Designing an antibody Fv against a bacterial macro domain protein

The target is a macro domain-containing protein from a Gemmatimonadota bacterium, and the sequence used here may be just one domain of it. The binding site combines loops rich in acidic residues, a pair of arginines on a strand, and nonpolar patches formed by proline, valine and aromatic side chains.

Target sequence: MIRVRVASLDAVEAEALLRPVNSNLLAVSAAGRAVEVGAGAPVRTRLESMGDLPVGGAVVTPAGELGADFLIHAVVQSSDEPVTQAGIRNALLNGLRRASEWEMRSLALPLLGTGAGNLDPDVAAEIMILVLREHLESHELPDAVTVVVANGYEEEIVLGVLERAAEADEVGRRAAGNGNALGEREGPEGTETRVPGEAGEEGDPGGREEP

Starting Fv: VH: DVQLQESGPSLVKPSQTLSLTCSVTGDSITNIDGSWIRKFPGNRLEYMGYVDDDGDTYYNPSLKSRISITRDTSKNQYYLDLNSVTTEDTATYYCANRRLIYWGQGTLVTVSA VL: DIVLTQSPATLSVTPGNSVSLSCRASQSVIEALHWYQQKSHESPRLLIKAASFPMSGIPSRFSGSGSGTDFTLSINSVETEDFGMYFCQQSKEDLLTFGGGTKLEIK

Computed backbone of the complex, before any changes:
Amino acid sequence: MIRVRVASLDAVEAEALLRPVNSNLLAVSAAGRAVEVGAGAPVRTRLESMGDLPVGGAVVTPAGELGADFLIHAVVQSSDEPVTQAGIRNALLNGLRRASEWEMRSLALPLLGTGAGNLDPDVAAEIMILVLREHLESHELPDAVTVVVANGYEEEIVLGVLERAAEADEVGRRAAGNGNALGEREGPEGTETRVPGEAGEEGDPGGREEP
Amino acid sequence: DVQLQESGPSLVKPSQTLSLTCSVTGDSITNIDGSWIRKFPGNRLEYMGYVDDDGDTYYNPSLKSRISITRDTSKNQYYLDLNSVTTEDTATYYCANRRLIYWGQGTLVTVSA
Amino acid sequence: DIVLTQSPATLSVTPGNSVSLSCRASQSVIEALHWYQQKSHESPRLLIKAASFPMSGIPSRFSGSGSGTDFTLSINSVETEDFGMYFCQQSKEDLLTFGGGTKLEIK
Repeated sequence: MIRVRVASLDAVEAEALLRPVNSNLLAVSAAGRAVEVGAGAPVRTRLESMGDLPVGGAVVTPAGELGADFLIHAVVQSSDEPVTQAGIRNALLNGLRRASEWEMRSLALPLLGTGAGNLDPDVAAEIMILVLREHLESHELPDAVTVVVANGYEEEIVLGVLERAAEADEVGRRAAGNGNALGEREGPEGTETRVPGEAGEEGDPGGREEP
Repeated sequence: DVQLQESGPSLVKPSQTLSLTCSVTGDSITNIDGSWIRKFPGNRLEYMGYVDDDGDTYYNPSLKSRISITRDTSKNQYYLDLNSVTTEDTATYYCANRRLIYWGQGTLVTVSA
Repeated sequence: DIVLTQSPATLSVTPGNSVSLSCRASQSVIEALHWYQQKSHESPRLLIKAASFPMSGIPSRFSGSGSGTDFTLSINSVETEDFGMYFCQQSKEDLLTFGGGTKLEIK
């Protein structure tokens, strides 16, 4: 399940918090710095001792004084490599691999790669939601993911992306349910004539099914 | 500094509902989740459950038919209701955040006829 | 349920000596294992988070180690203020569980 919450990332009590970092594993945003400061100096000292990681790399530490148990530090940029869509995708993917390896059940994370000169929030949200949904289709954990945003504007962006992703999945399921037919065609809409007598299931119209 | 404090009756009769309040100061409960833990005579600790920022709950399966954890963000309080108590529910009850970093001082509740 | 077994149940020690307390989990909790101290008439106090991370304000004589199923809390040169109960607690599952505790007492 993926949800969105307006909150301060450092205050969230998930099992793990994921934050974006530079290749030297230090903060690249105000939210990430608040997490770093809240975790405390011993965590920062450990990070400094780990050396650099390439863009897309991810590493786990304890969360220190924060409400979470663990931090995942995902590298989104370096001095040689600015924030890119591919970099964000790889960083999140490897962060989720760490979460699965550590069997983390709940994860909270901010929009990755946003800010001055970087990705727009809607671009970042689209990449992240795609990666998160693909991960959750093939992995059991983390089964509770919270995208933490700073305000209602970003919240509406993320909710819109989630809604569009759910609609795309719905189209894919209808196409697969129709056997050979693809879900999209030019010309007459033939994706589906729901015949009440076909199978016992109306394409998820009602009943008591809830996620 | 976040502080939690339990309040409620110290004596409850069997078959009644045990109702406790956790008052939080130093931060808003929109920023922290609330949980309840109890300590039985003999030093056994039992996690009872939590309520999160959306109002979603998790309950210990052994208590699920009897327990309710709620909150009121306007009062900055969490609540525990435990229905149909028996003498085996006699314990010291603590409220805490979800990850058990901040604890209240605890309140002893005795269930006795 | 993940069962945490602490040993010994009681540990008598002369101040100045060092001790180790054991916690064993019935299945792997990786490093999601935490240690608490509880003195008489007080709330539990988190000492060690995530197997080995000492919380702020915890004396340096306390340390934690282990991963998977076998965990140790070490107290180097026990002081009189250290006597009380010690509990381990796992957070790998939503149903948090505690060990039965070790009582540290003066010899």

All structures here are computer models, and every effect on binding is predicted from them rather than measured. Numbering runs sequentially along each chain and follows no antibody scheme. Binder residues are always marked heavy or light, and unmarked residues belong to the target. Each variant is compared with the running best from which it is made, initially the starting Fv.

The first variant, light S56R, ranks far worse than the start. Light Ser56, in CDR-L2, rests against the target's Glu65 and forms a backbone hydrogen bond with it. An arginine beside a glutamate looks attractive on paper, but the variant has no reliably predicted pose, so its contacts cannot be read. The long side chain may simply not fit where the serine does.

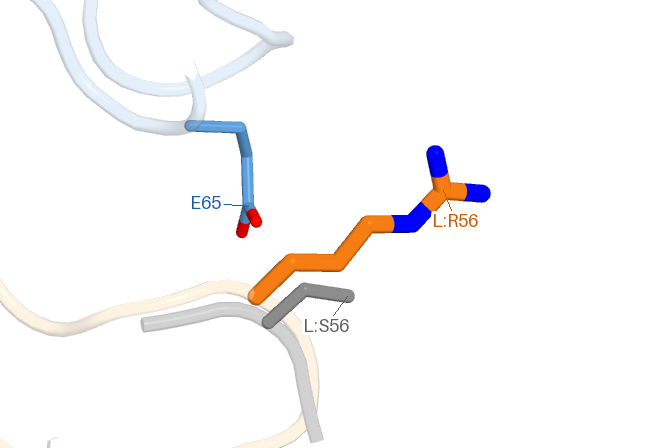
Light S56R beside target Glu65, with the old side chain in gray, the new one in orange and the target in blue. Only one of the repeated predictions is pictured each time, with dashes for its possible hydrogen bonds; the text follows the consensus of the predictions, so the two can differ.

Heavy D53E/I101N comes out far behind in the prediction. Heavy Asp53, in CDR-H2, makes salt bridges with Arg3 and Arg5, while heavy Ile101, in CDR-H3, lies against Gly67. One edit keeps the charge but extends it by a methylene group, and the other trades a hydrophobic side chain for an amide. The modelled complex is too uncertain to show what either does, and we cannot assign the loss to one of them.

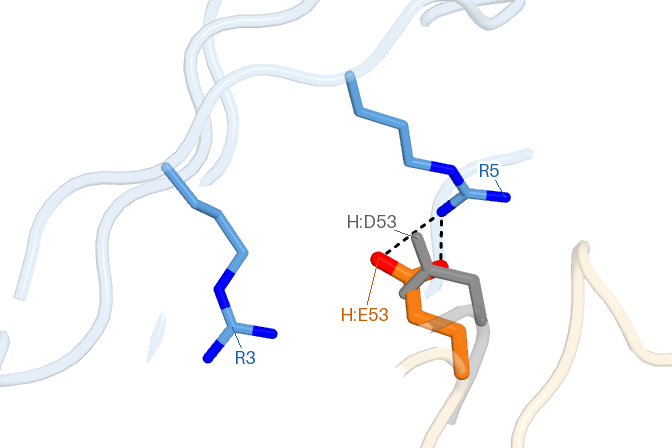
Heavy D53E with the target's Arg3 and Arg5.

With light K92N, the design ranks far worse. In CDR-L3, light Lys92 lies along Glu103, pairs with its charge and makes a backbone hydrogen bond to Arg105. Asparagine is shorter and neutral. No dependable pose emerges, but losing both reach and positive charge beside an acidic loop is a plausible cause.

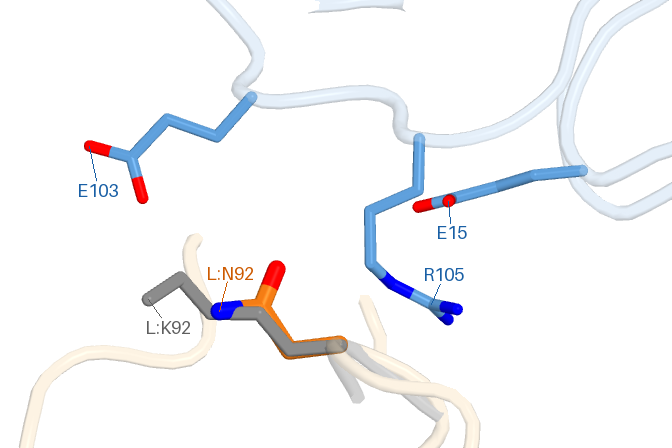
Light K92N, laid onto the earlier design's pose, near target Glu15, Glu103 and Arg105.

Light S56Y falls far behind the starting design. An aromatic ring replaces the serine next to Glu65, and the Fv cannot be placed with confidence. Arginine and tyrosine differ in chemistry but share bulk, which suggests that this position needs a small residue.

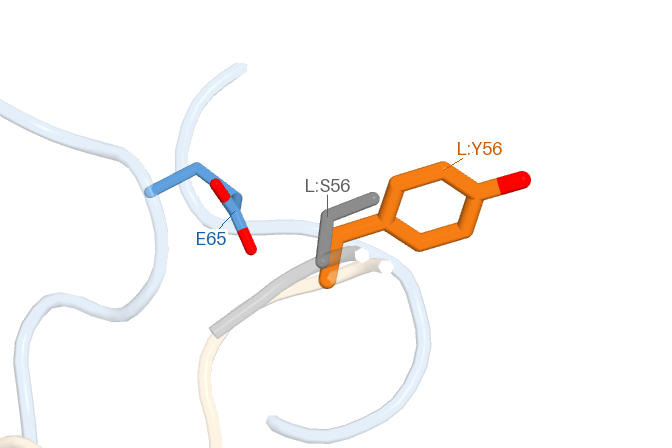
Light S56Y and target Glu65, with the variant superposed on the earlier pose.

Heavy I101R ranks better and becomes the running best. Where the isoleucine touched Gly67, the arginine forms a salt bridge with Glu65, and this charge pairing probably explains the gain. The pose also shifts: heavy Asp33 takes over from heavy Arg98 in making a backbone hydrogen bond to Glu13, and heavy Arg99 leaves Gly67. Recall that light S56R also put an arginine near Glu65. A complementary charge seems to help only from a position with suitable room and direction.

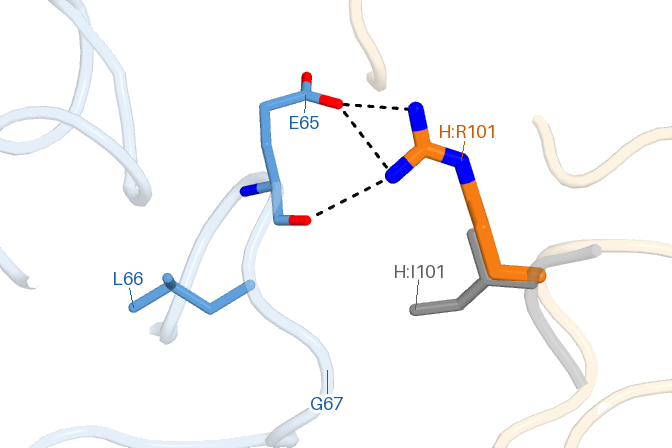
Heavy I101R alongside Glu65, Leu66 and Gly67 of the target.

The next variant, heavy D53F/light D94R, comes out far ahead, and both edits are carried forward. Heavy Phe53 gives up the aspartate's salt bridges and instead lies against Arg3 and Arg5, whose flat guanidinium groups and aliphatic stems make good partners for an aromatic ring. In CDR-L3, light Asp94 had a salt bridge with Arg105, which light Arg94 only grazes. As the Fv resettles, heavy Asp52 gains a salt bridge with Arg3, heavy Arg99 meets Glu13, and light His34 meets Asp69. Neither edit can be credited alone, but together they show that existing salt bridges can be expendable.

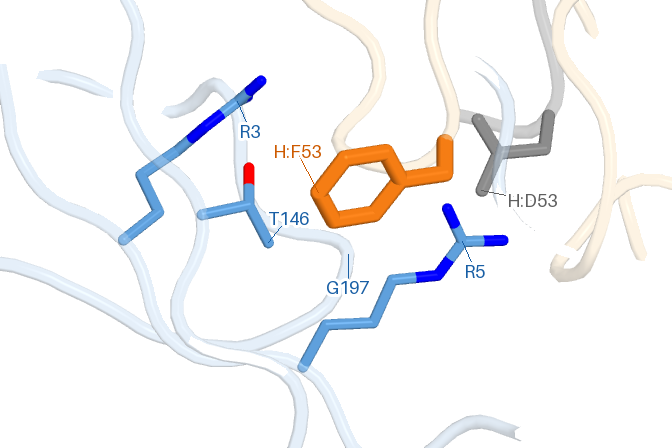
Heavy D53F among target Arg3, Arg5, Thr146 and Gly197.

Light E93G ranks better and is kept. This CDR-L3 position has only marginal contact with Arg105 before and after, so direct contacts do not explain the result. The pose does move. Glycine may give the loop more freedom, or removing a negative charge may suit this largely acidic site.

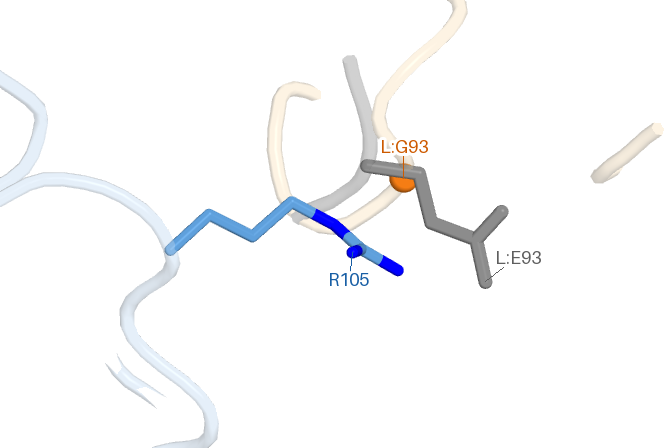
Light E93G near the target's Arg105.

For light M55Q/K92Y, the ranking is far worse than for the running best. Light Met55, in CDR-L2, had rested on Glu65, and glutamine makes that position more polar. Tyrosine removes the charge with which light Lys92 paired with Glu103. There is no trustworthy pose to inspect. The outcome echoes light K92N and fits a need for the lysine, although the methionine edit may contribute.

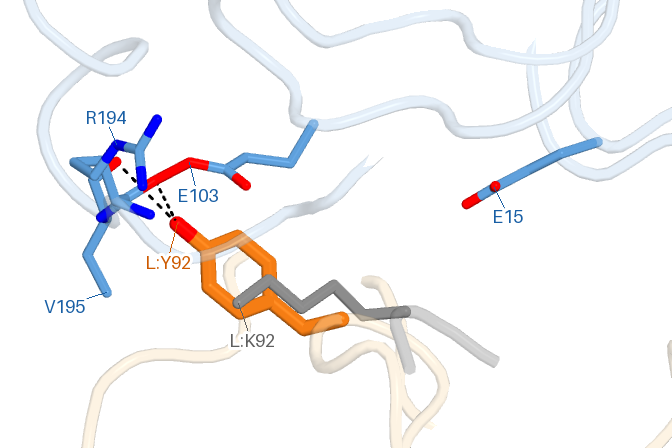
Light K92Y with target Glu15, Glu103, Arg194 and Val195.

Heavy Y58D/light L96F comes out ahead in the prediction, and both edits join the running best. The positions lie in CDR-H2 and CDR-L3 respectively, and neither touches the target consistently with its old or new side chain. The differences appear elsewhere: heavy Asp33 settles against Glu13, heavy Arg99 against Ala14, and light Lys92 switches its salt bridge from Glu103 to Glu15. The benefit is presumably indirect, perhaps through the way the loops are supported, and could come from either edit or both.

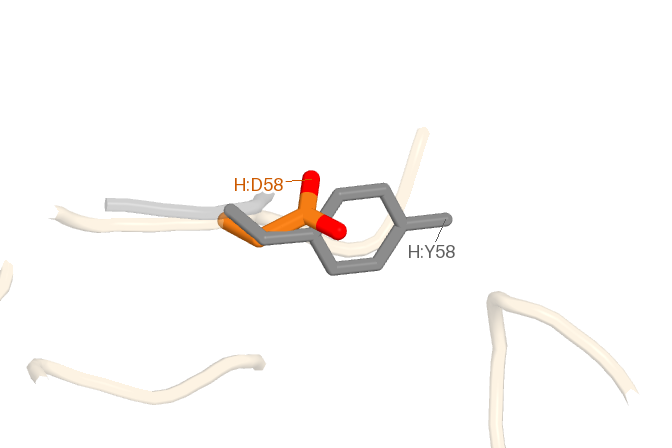
Heavy Y58D, with no target residue near enough to be drawn.

Combining heavy R99S/light K49N leaves the design far behind. Heavy Arg99, in CDR-H3, stretches across Glu13, Ala14 and Glu15 and forms a salt bridge with Asp69. Serine still hydrogen bonds to Glu13 and touches Gly67, but loses that broad coverage and the charge pair. Light Lys49, a framework residue, hydrogen bonds to the backbone of Gly64, Leu66 and Ala68, whereas the shorter asparagine hardly reaches this loop. In the shifted pose, heavy Arg101 turns from Glu65 to the backbone of Leu66 and Ala68, and light Lys92 returns to Glu103. Both edits remove a long, positive side chain from an acidic region, so either could be costly.

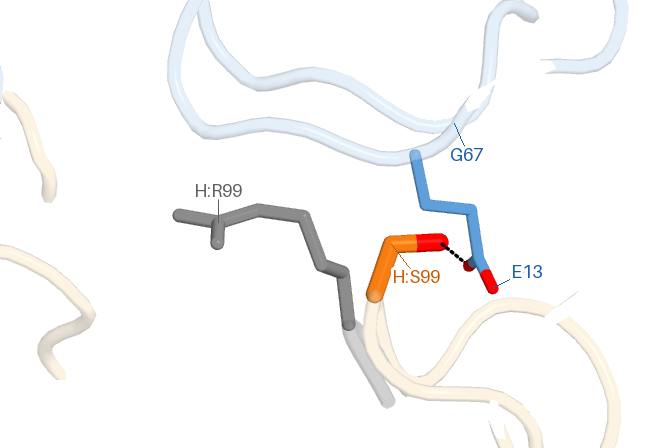
Heavy R99S with target Glu13 and Gly67, the old binder being laid onto the new pose.

Light E31D/F53L ranks worse. In CDR-L1, light Asp31 keeps the glutamate's contacts with Phe70 and Trp102. In CDR-L2, light Phe53 had covered Pro42, Val43, Pro62 and Gly64, while leucine retains only Pro62 and Gly64. Heavy Asp33 and heavy Arg99 also lose their packing against Glu13. Poorer coverage of the nonpolar patch is the likelier explanation, though the edits are not tested separately.

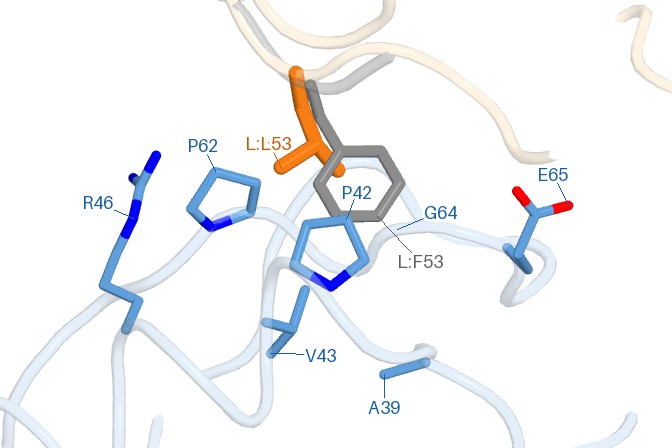
Light F53L at a target surface that includes Pro42, Val43, Pro62 and Gly64.

Heavy D56N ranks about level with the running best and is not adopted. Heavy Asp56, in CDR-H2, makes a salt bridge with Arg3, which the neutral amide merely brushes, and heavy Asp33 loses its packing on Glu13. The salt bridge appears dispensable, perhaps because heavy Asp52 and heavy Asp54 pair with the same arginine.

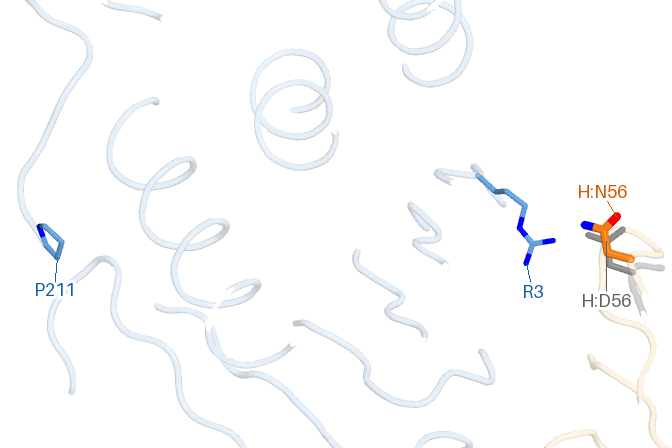
Heavy D56N with Arg3 and Pro211 of the target.

The variant heavy R99V/light M55I ranks far worse. Heavy Val99 sits against Gly67 and Ala68, giving up the arginine's contacts from Glu13 to Glu15 and its salt bridge with Asp69. Light Ile55 scarcely reaches Glu65, on which the methionine rested. The pose shifts, and light Lys92 again swaps Glu15 for Glu103. Both replacements of heavy Arg99 thus accompany large losses, suggesting that its length and charge matter, although each comes with a second edit.

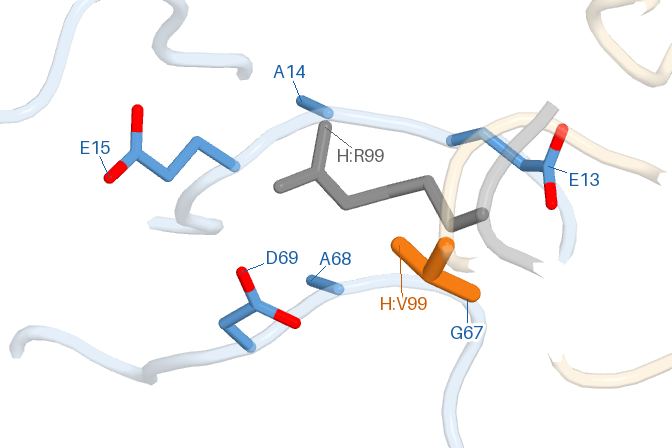
Heavy R99V with the target stretches Glu13 to Glu15 and Gly67 to Asp69.

Heavy N97E/light F53S comes out far behind in the prediction. Heavy Asn97, in CDR-H3, hydrogen bonds to Glu13, whereas glutamate stays in contact but sets one negative charge against another. Light Ser53 keeps only Pro62 of the patch that the phenylalanine covered. The Fv moves, and heavy Arg101 exchanges its salt bridge with Glu65 for a hydrogen bond to that residue's backbone and contacts with Leu66 and Gly67. Repulsion and lost nonpolar packing may both contribute.

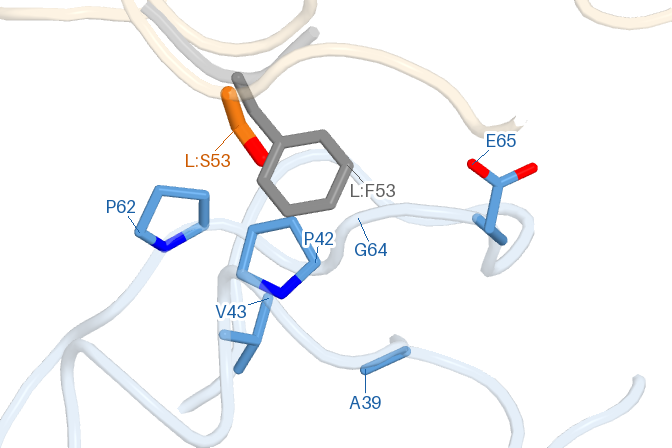
Light F53S facing target residues including Pro42, Val43, Pro62 and Gly64.

The best design overall carries heavy D53F/Y58D/I101R and light E93G/D94R/L96F. It ranks far better than the start, and its interface is predicted with confidence.

Final Fv: VH: DVQLQESGPSLVKPSQTLSLTCSVTGDSITNIDGSWIRKFPGNRLEYMGYVDFDGDTDYNPSLKSRISITRDTSKNQYYLDLNSVTTEDTATYYCANRRLRYWGQGTLVTVSA VL: DIVLTQSPATLSVTPGNSVSLSCRASQSVIEALHWYQQKSHESPRLLIKAASFPMSGIPSRFSGSGSGTDFTLSINSVETEDFGMYFCQQSKGRLFTFGGGTKLEIK

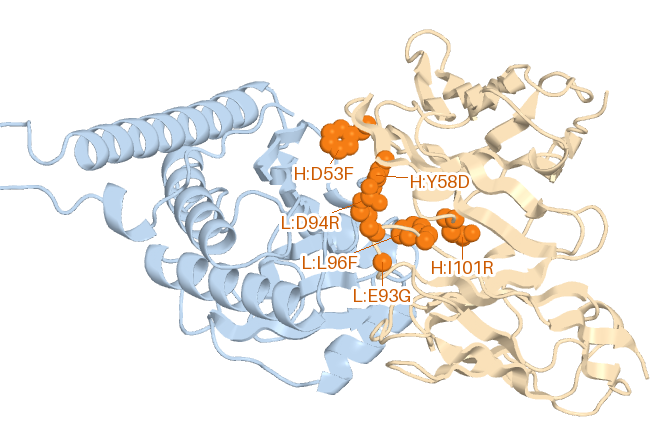
The whole final complex, with the target in pale blue, the binder in pale orange and the side chains that differ from the start as orange spheres.

Against this target, the predictions favor long, positive side chains facing the acidic loops: heavy Arg99 for Asp69, heavy Arg101 for Glu65, light Lys92 for Glu15 or Glu103, and light Lys49 for the backbone between Gly64 and Ala68. Single edits support heavy Arg101 and light Lys92, while the case for the other two rests on paired edits. With the same caution, the predictions favor aromatic rings at light Phe53, over the proline and valine patch, and at heavy Phe53, against Arg3 and Arg5, as well as the neutral amide of heavy Asn97 beside Glu13 and the flexible light Met55 on Glu65. Small residues are preferred at light Ser56 and light Gly93, and the acidic cluster around Arg3 can spare the charge of heavy Asp56.

For better predicted binding, avoid bulk at light position 56, an acid at heavy position 97, a smaller side chain at light position 53, and neutral replacements for the lysines and arginines that reach the target's acidic loops.